Minibinder designs against a Methanobacterium dinitrogenase iron-molybdenum cofactor biosynthesis protein

The site posed a problem of mixed chemistry: an exposed loop set two greasy leucines among hydroxyl groups and backbone amides, with charged side chains close by. A binder had to cover the nonpolar surface while making up for any water it displaced from the polar groups. The target was a dinitrogenase iron-molybdenum cofactor biosynthesis protein from Methanobacterium, and the binder was a helical miniprotein of 67 residues. All structures and outcomes described here were predicted by computation, and none was measured.

Target sequence: MIICVPSMESTGLLSKISTHFGKTPYFTILDMENNEIKTLETKKIESRHAGGKKTPAEIIIEINPDVVLCANLGLKAVEMLKEHGIKIYVEASGTVENSLKAYLNNELKLADENTACSEGH

Starting binder: SLEEERDRRRMRALYRHLQQVLRENDFGPKRARLERLLAEAKAAMDAGDVARFERARDRFGEVANAQ

Predicted starting complex, target first:
Amino acid sequence: MIICVPSMESTGLLSKISTHFGKTPYFTILDMENNEIKTLETKKIESRHAGGKKTPAEIIIEINPDVVLCANLGLKAVEMLKEHGIKIYVEASGTVENSLKAYLNNELKLADENTACSEGH
Amino acid sequence: SLEEERDRRRMRALYRHLQQVLRENDFGPKRARLERLLAEAKAAMDAGDVARFERARDRFGEVANAQ
Repeated sequence: MIICVPSMESTGLLSKISTHFGKTPYFTILDMENNEIKTLETKKIESRHAGGKKTPAEIIIEINPDVVLCANLGLKAVEMLKEHGIKIYVEASGTVENSLKAYLNNELKLADENTACSEGH
Repeated sequence: SLEEERDRRRMRALYRHLQQVLRENDFGPKRARLERLLAEAKAAMDAGDVARFERARDRFGEVANAQ
């Protein structure tokens, strides 16, 4: 199972969760097996100001994870990712490690069109 | 005890992750401090001192993420 986490740093489990999905500088990518981390990879996200051509949502679609853990996510991004079979959990906070533990303990909320953050209008 | 074995496995997994973070990043001037914190984490792990290990891991994260 592949989990993708918008992140502020390139420090893996120690990285803080990004609170602004559209400006996230990194994705932390976890390959999970039996609820354990098999591998961890960091992907740097180039902003439009630095010449990046894809939105964070478009990059996630290319990664094709099973799950995204994030603080919040706008309605348009929820719709795009859900359309590609990607499950989104919101209300993640703290570090990547904190958010992974919350996910494994069923403490995060599954997002859909009715629960998307209104900030993404 | 089973709890102590679980703590040791968790500390070893986190220690290997801290090593990976150091291998995969250019920390510039911070590297020497992070290496000392990694050594402190190893000493705590070898002693079975969970609280000391977690303090070293938390300081490592603070230094690594600081700008």

Each design was built from the current lead, initially the starting binder, and compared with it. Residues belong to the binder unless marked as the target's.

The first design, L18→F/F60→R, changed two residues that rested against target L14, one from helix 1 and one from helix 3. It was predicted to impair binding severely, and no reliable bound arrangement emerged. Arginine may have put a charge against the leucine, or the larger residue at 18 may have crowded it.

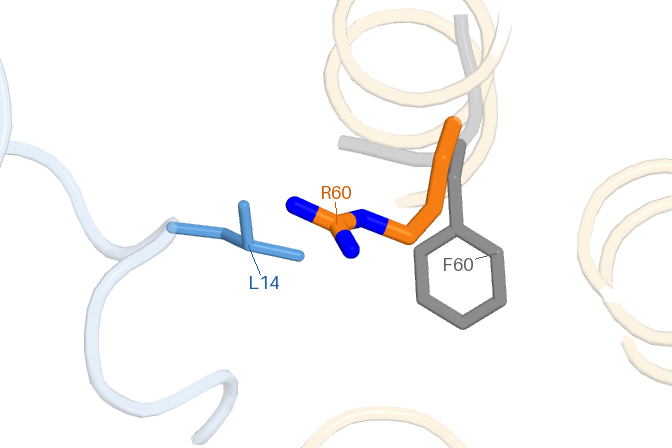
F60→R, overlaid on the earlier design's pose beside target L14, with the old side chain gray, the new one orange and the target blue. Each close-up shows one of several predicted models, with close polar atoms joined by dashes; the discussion ignores those that don't recur across predictions.

L18→I/F27→A altered the same helix 1 contact with target L14, along with a loop phenylalanine that lay against target T11. Binding was predicted to be greatly impaired. I18 only grazed the leucine, A27 made no lasting contact, N25 lost its hydrogen bond to the backbone of target S10, and R57 came near the like charge of target K101. Thinner packing probably loosened the hold on the target loop.

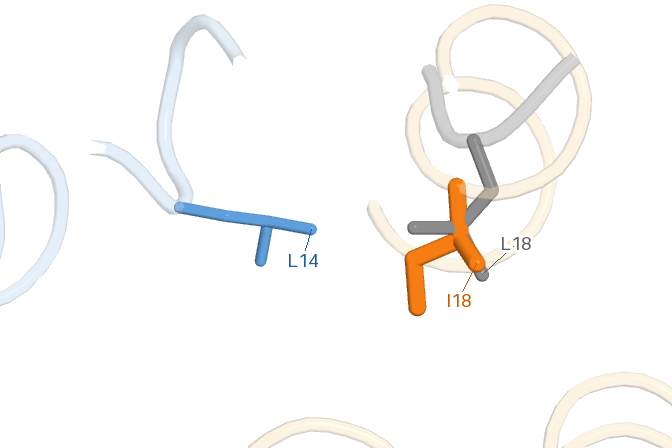
L18→I beside target L14.

In F27→N/A64→S, polar groups replaced the ring on target T11 and a helix 3 alanine that just reached the same threonine. This pair was predicted to impair binding sharply. The binder could not be placed with confidence, so the loss of nonpolar cover was only a plausible explanation.

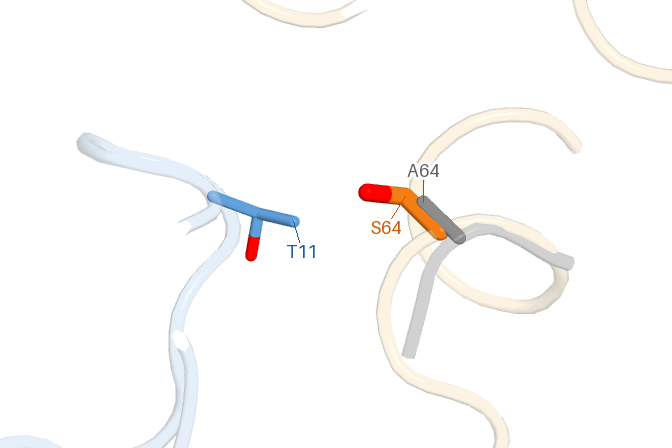
A64→S near target T11, overlaid on the earlier design's pose.

L14→V/A64→L involved two marginal contacts: binder L14, in helix 1, brushed target L13 and E97, while A64 brushed target T11. The predicted result was heavily impaired binding, without a dependable complex. Valine suits helices less well than leucine, and position 64 may have lacked room for a larger side chain.

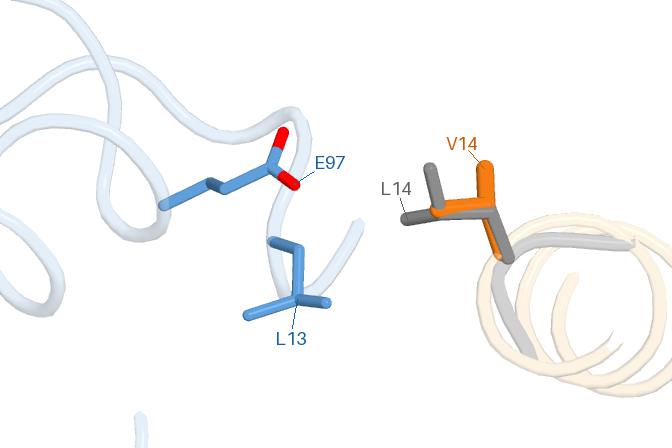
Binder L14→V near target L13 and E97, overlaid on the earlier design's pose.

A13→M/H17→N changed neighboring turns of helix 1. A13 had no consistent partner, whereas H17 lay against target G12, L13 and L40 and hydrogen-bonded to the backbone of target L13. The design was predicted to improve binding and became the current lead. M13 now reached target L13, and the smaller N17 kept both the packing and the backbone bond there, although F27 slipped off target T11. Methionine's flexible, nonpolar chain plausibly covered more of the leucine, but neither replacement was tested alone.

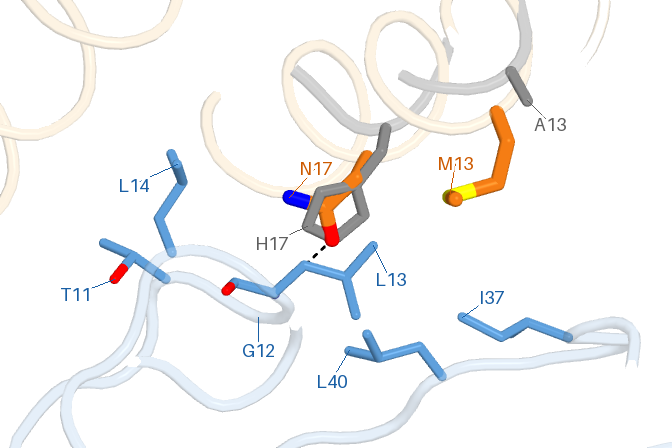
A13→M/H17→N among target T11, G12, L13, L14, I37 and L40.

E3→Q/R33→E replaced residues in helices 1 and 2, neither in regular contact with the target. It was predicted to improve binding, and both replacements were carried forward in the current lead. Q3 and E33 made no steady contact either, so direct interactions did not explain the gain. Elsewhere in this model, R9 and R10 formed salt bridges with target E36 and E97, respectively, F27 again met target T11, and N17 touched target L13 without the backbone bond.

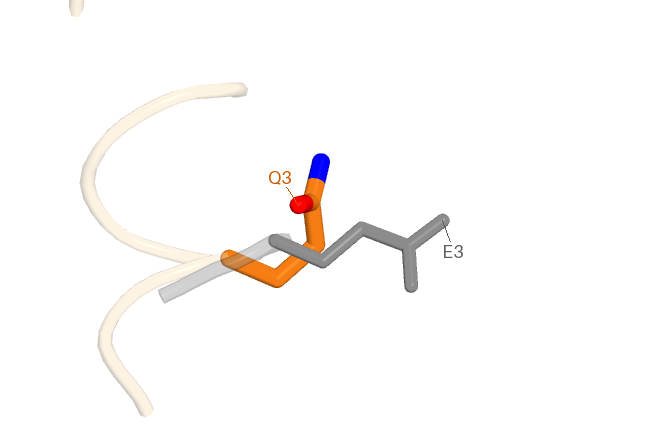
E3→Q, with no target residue near enough to be drawn.

R9→N/F60→L exchanged the helix 1 arginine paired with target E36 and the ring resting on target L14. Together they were predicted to impair binding. N9 had no stable partner and L60 scarcely reached the leucine. M13 gained contact with target I37, and binder L14 with target L13 and E97, but these apparently did not repay the lost salt bridge and aromatic surface.

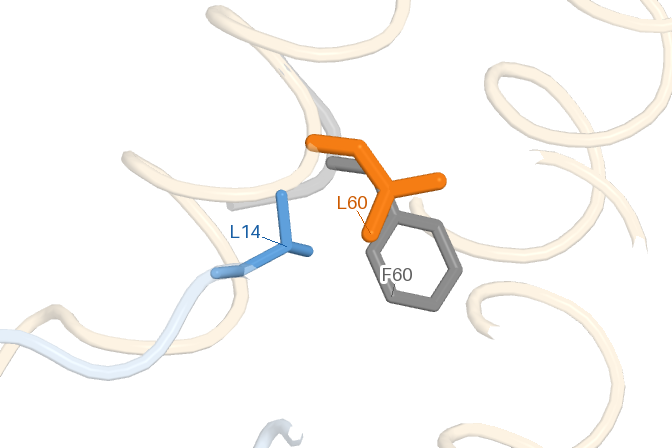
F60→L beside target L14.

Next came L18→F/A64→D. In the current lead, L18 only skimmed target L14, as A64 did target T11. The replacements were predicted to impair binding badly, leaving no trustworthy pose. Both designs containing F18, and all three that enlarged A64, had now fared this way. That suggested tight space at these positions, although each replacement had always come with another.

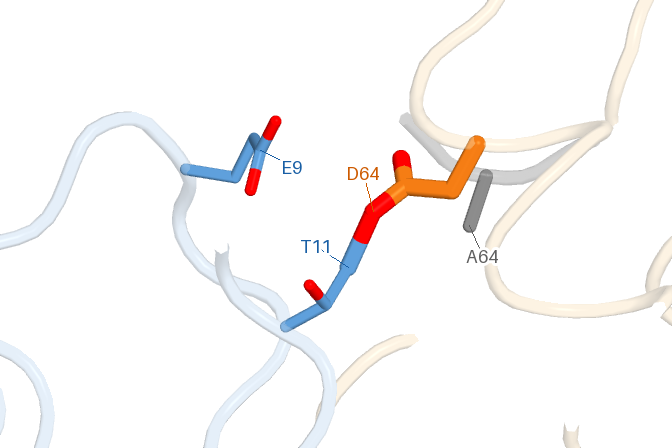
A64→D near target E9 and T11.

N17→L/N25→H replaced the asparagine on target L13 and a loop asparagine that hydrogen-bonded to both the backbone and the side chain of target S10. The prediction was for impaired binding. L17 lay against target L13 and L40, while H25 touched target S10 and kept the backbone bond but not the one to the hydroxyl. The small amide probably matched the serine better than a ring could.

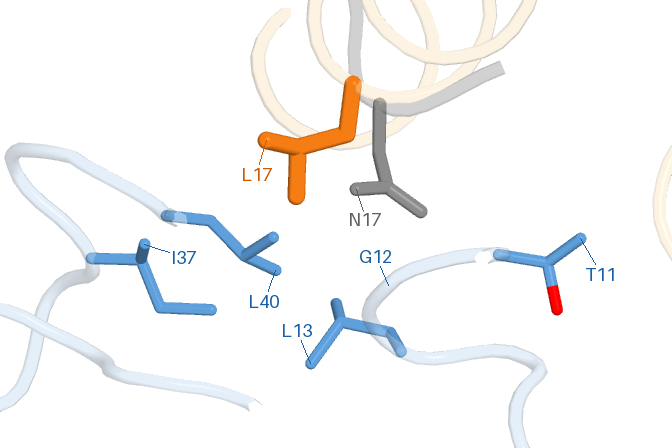
N17→L among target T11, G12, L13, I37 and L40.

With L14→Y/N65→P, one replacement fell on the light contact with target L13 and E97. The other fell on a helix 3 asparagine that leaned on target E9 and hydrogen-bonded to target T11 and the backbone of target L14. The design was predicted to impair binding drastically and gave no credible complex. Proline cannot reproduce those bonds and tends to disturb helices, though the bulky tyrosine may also have contributed.

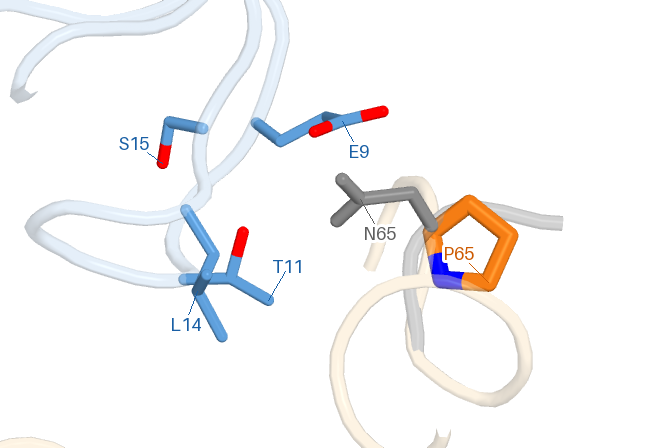
N65→P near target E9, T11, L14 and S15.

R57→K/N65→I changed that same asparagine and a helix 3 arginine that both lay along target L14 and formed a salt bridge with target E97. This combination was predicted to impair binding. K57 kept the leucine contact without the bridge, and I65 kept only the contact with target E9. F60 also left target L14, and N25 lost its backbone bond to target S10. Lysine's shorter reach and isoleucine's lack of polar groups were likely causes.

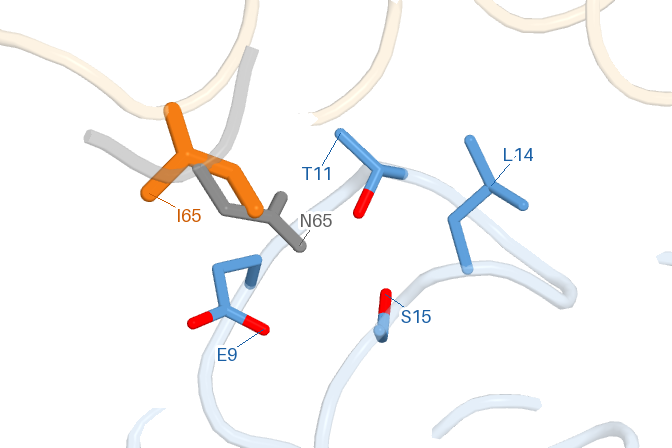
N65→I near target E9, T11, L14 and S15.

N17→H/N25→R restored histidine over target L13 and lengthened the residue bonded to target S10. Binding was predicted to be strongly impaired. H17 touched target G12 and L13 and bonded to the backbone of target T11 and L13, but R25 hardly met target S10 and T11, and Q20 lost its bond to the backbone of target L40. Arginine was probably too long to take over the asparagine's role.

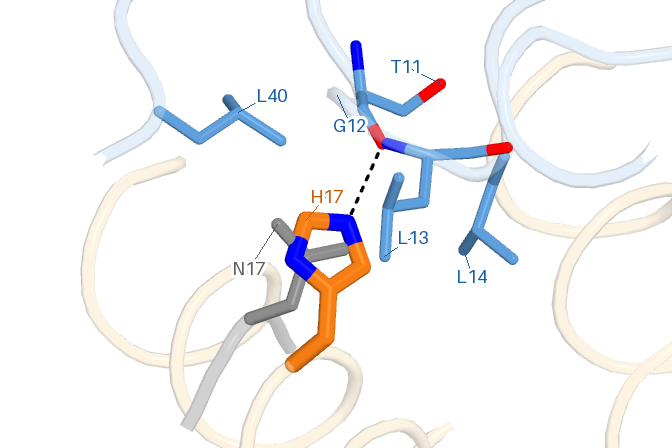
N17→H among target T11, G12, L13, L14 and L40.

N17→H/Q20→Y paired the same change over target L13 with replacement of the helix 1 glutamine bonded to the backbone of target L40. The pair was predicted to impair binding. H17 contacted target G12, L13 and L14 and regained the backbone bond to target L13, while Y20 merely rested on target L40. Extra contact seemed a poor substitute for a hydrogen bond to the target's strand.

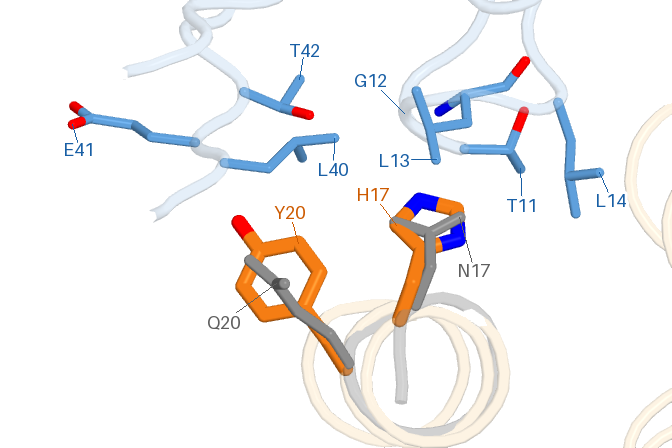
N17→H/Q20→Y with target T11 to L14 and L40 to T42.

L14→K/V21→N put polar side chains where binder L14 grazed target L13 and E97 and where V21, in helix 1, sat against target T11. These replacements were predicted to impair binding. K14 formed a salt bridge with target E97 as R10 lost its own, and N21 stayed on target T11 and bonded to its backbone. One bridge may simply have displaced another, and the new hydrogen bond may not have covered the cost of burying an amide.

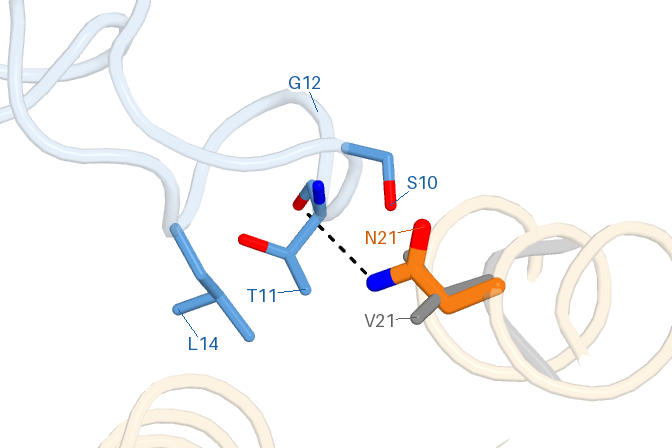
V21→N near target S10, T11, G12 and L14.

In N25→D/R57→M, the amide on target S10 became an acid, and the arginine spanning target L14 and E97 became neutral. The design was predicted to impair binding by a wide margin. D25 held the serine's side chain but not its backbone, perhaps because a carboxylate cannot donate a hydrogen bond. M57 could form no salt bridge and made only glancing contact with the leucine.

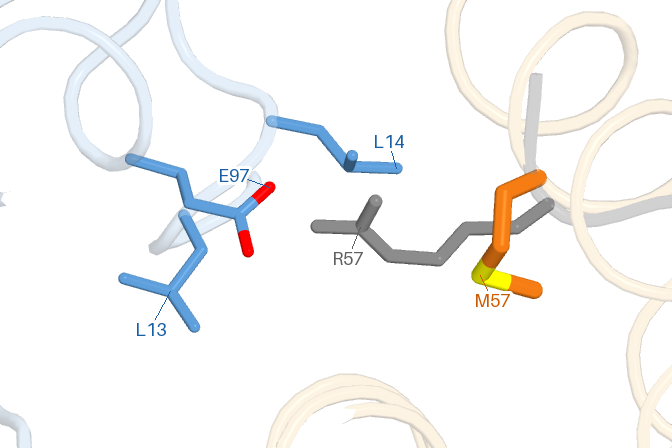
R57→M near target L13, L14 and E97.

M13→Q/N65→D altered the methionine on target L13 and the asparagine engaging target E9, T11 and L14. Severely impaired binding was predicted, with no convincing placement of the binder. Glutamine would be a more polar cover for a leucine, and aspartate would remove a hydrogen-bond donor while bringing negative charge near target E9, so either could have been responsible.

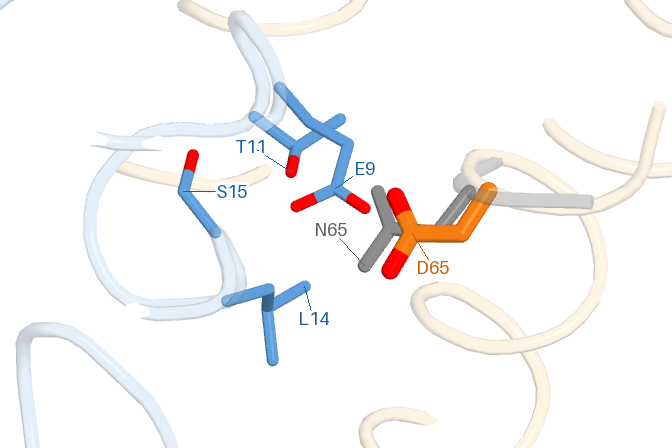
N65→D near target E9, T11, L14 and S15, overlaid on the earlier design's pose.

R9→Y/Q20→E changed two polar links from helix 1, the salt bridge to target E36 and the bond to the backbone of target L40. It was predicted to impair binding greatly. Y9 still hydrogen-bonded to target E36, but E20 had no lasting contact. Besides losing the original links, the binder became more negative, which probably suited this glutamate-bearing surface poorly.

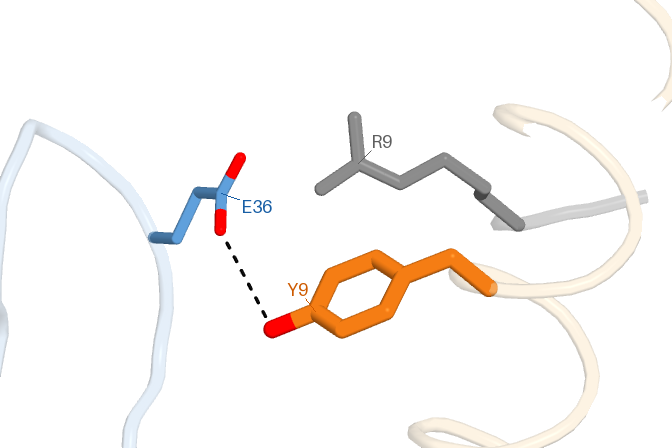
R9→Y beside target E36.

F60→M/N65→K replaced the ring on target L14 and the amide bonded to that residue's backbone and to target T11. The two were predicted to impair binding steeply, and the complex could not be modelled reliably. Flexible chains may have been unable to reproduce the ring's broad face and the amide's compact bonding geometry.

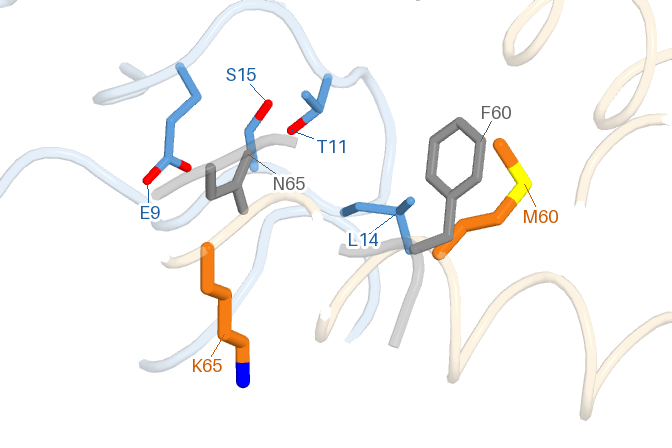
F60→M/N65→K near target E9, T11, L14 and S15.

The best design overall carried E3→Q/A13→M/H17→N/R33→E. These replacements together were predicted to improve binding greatly over the starting binder, and the interface was modelled with confidence.

Final binder: SLQEERDRRRMRMLYRNLQQVLRENDFGPKRAELERLLAEAKAAMDAGDVARFERARDRFGEVANAQ

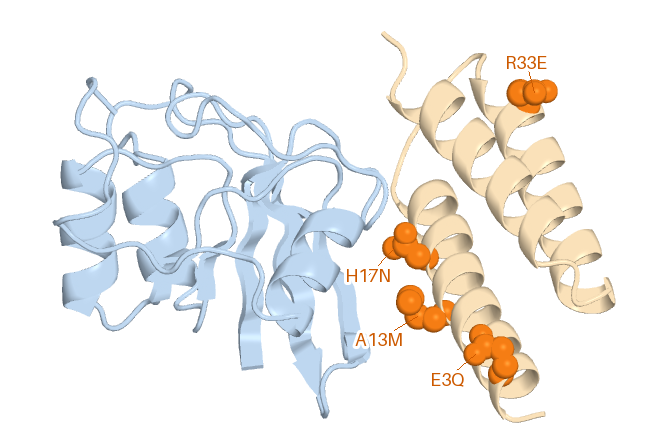
The whole final complex, with the target pale blue, the binder pale orange and the side chains that differ from the start as orange spheres.

For this target, the predictions favored nonpolar cover over the exposed loop: methionine at 13, with a compact asparagine at 17, on target L13, phenylalanine at 60 on target L14, and V21 and F27 on target T11. Around that cover they favored neutral amides, which can both donate and accept hydrogen bonds: N25 for target S10, N65 for target T11 and the backbone of target L14, and Q20 for the backbone of target L40. Arginines served the acidic rim, with R9 on target E36 and R10 and R57 on target E97. Q3 and E33 were favored as a pair for reasons the contacts left open.

Because replacements always came in pairs, each positional preference was an inference. With that caution, the predictions argued against turning the amides at 20, 25 and 65 into charged, bulky or nonpolar residues, giving up the rings at 27 and 60 or the arginines at 9 and 57, and disturbing the lightly touching binder residues L14, L18 and A64. Contacts gained elsewhere did not make up for losing the hydrogen bonds from Q20, N25 or N65.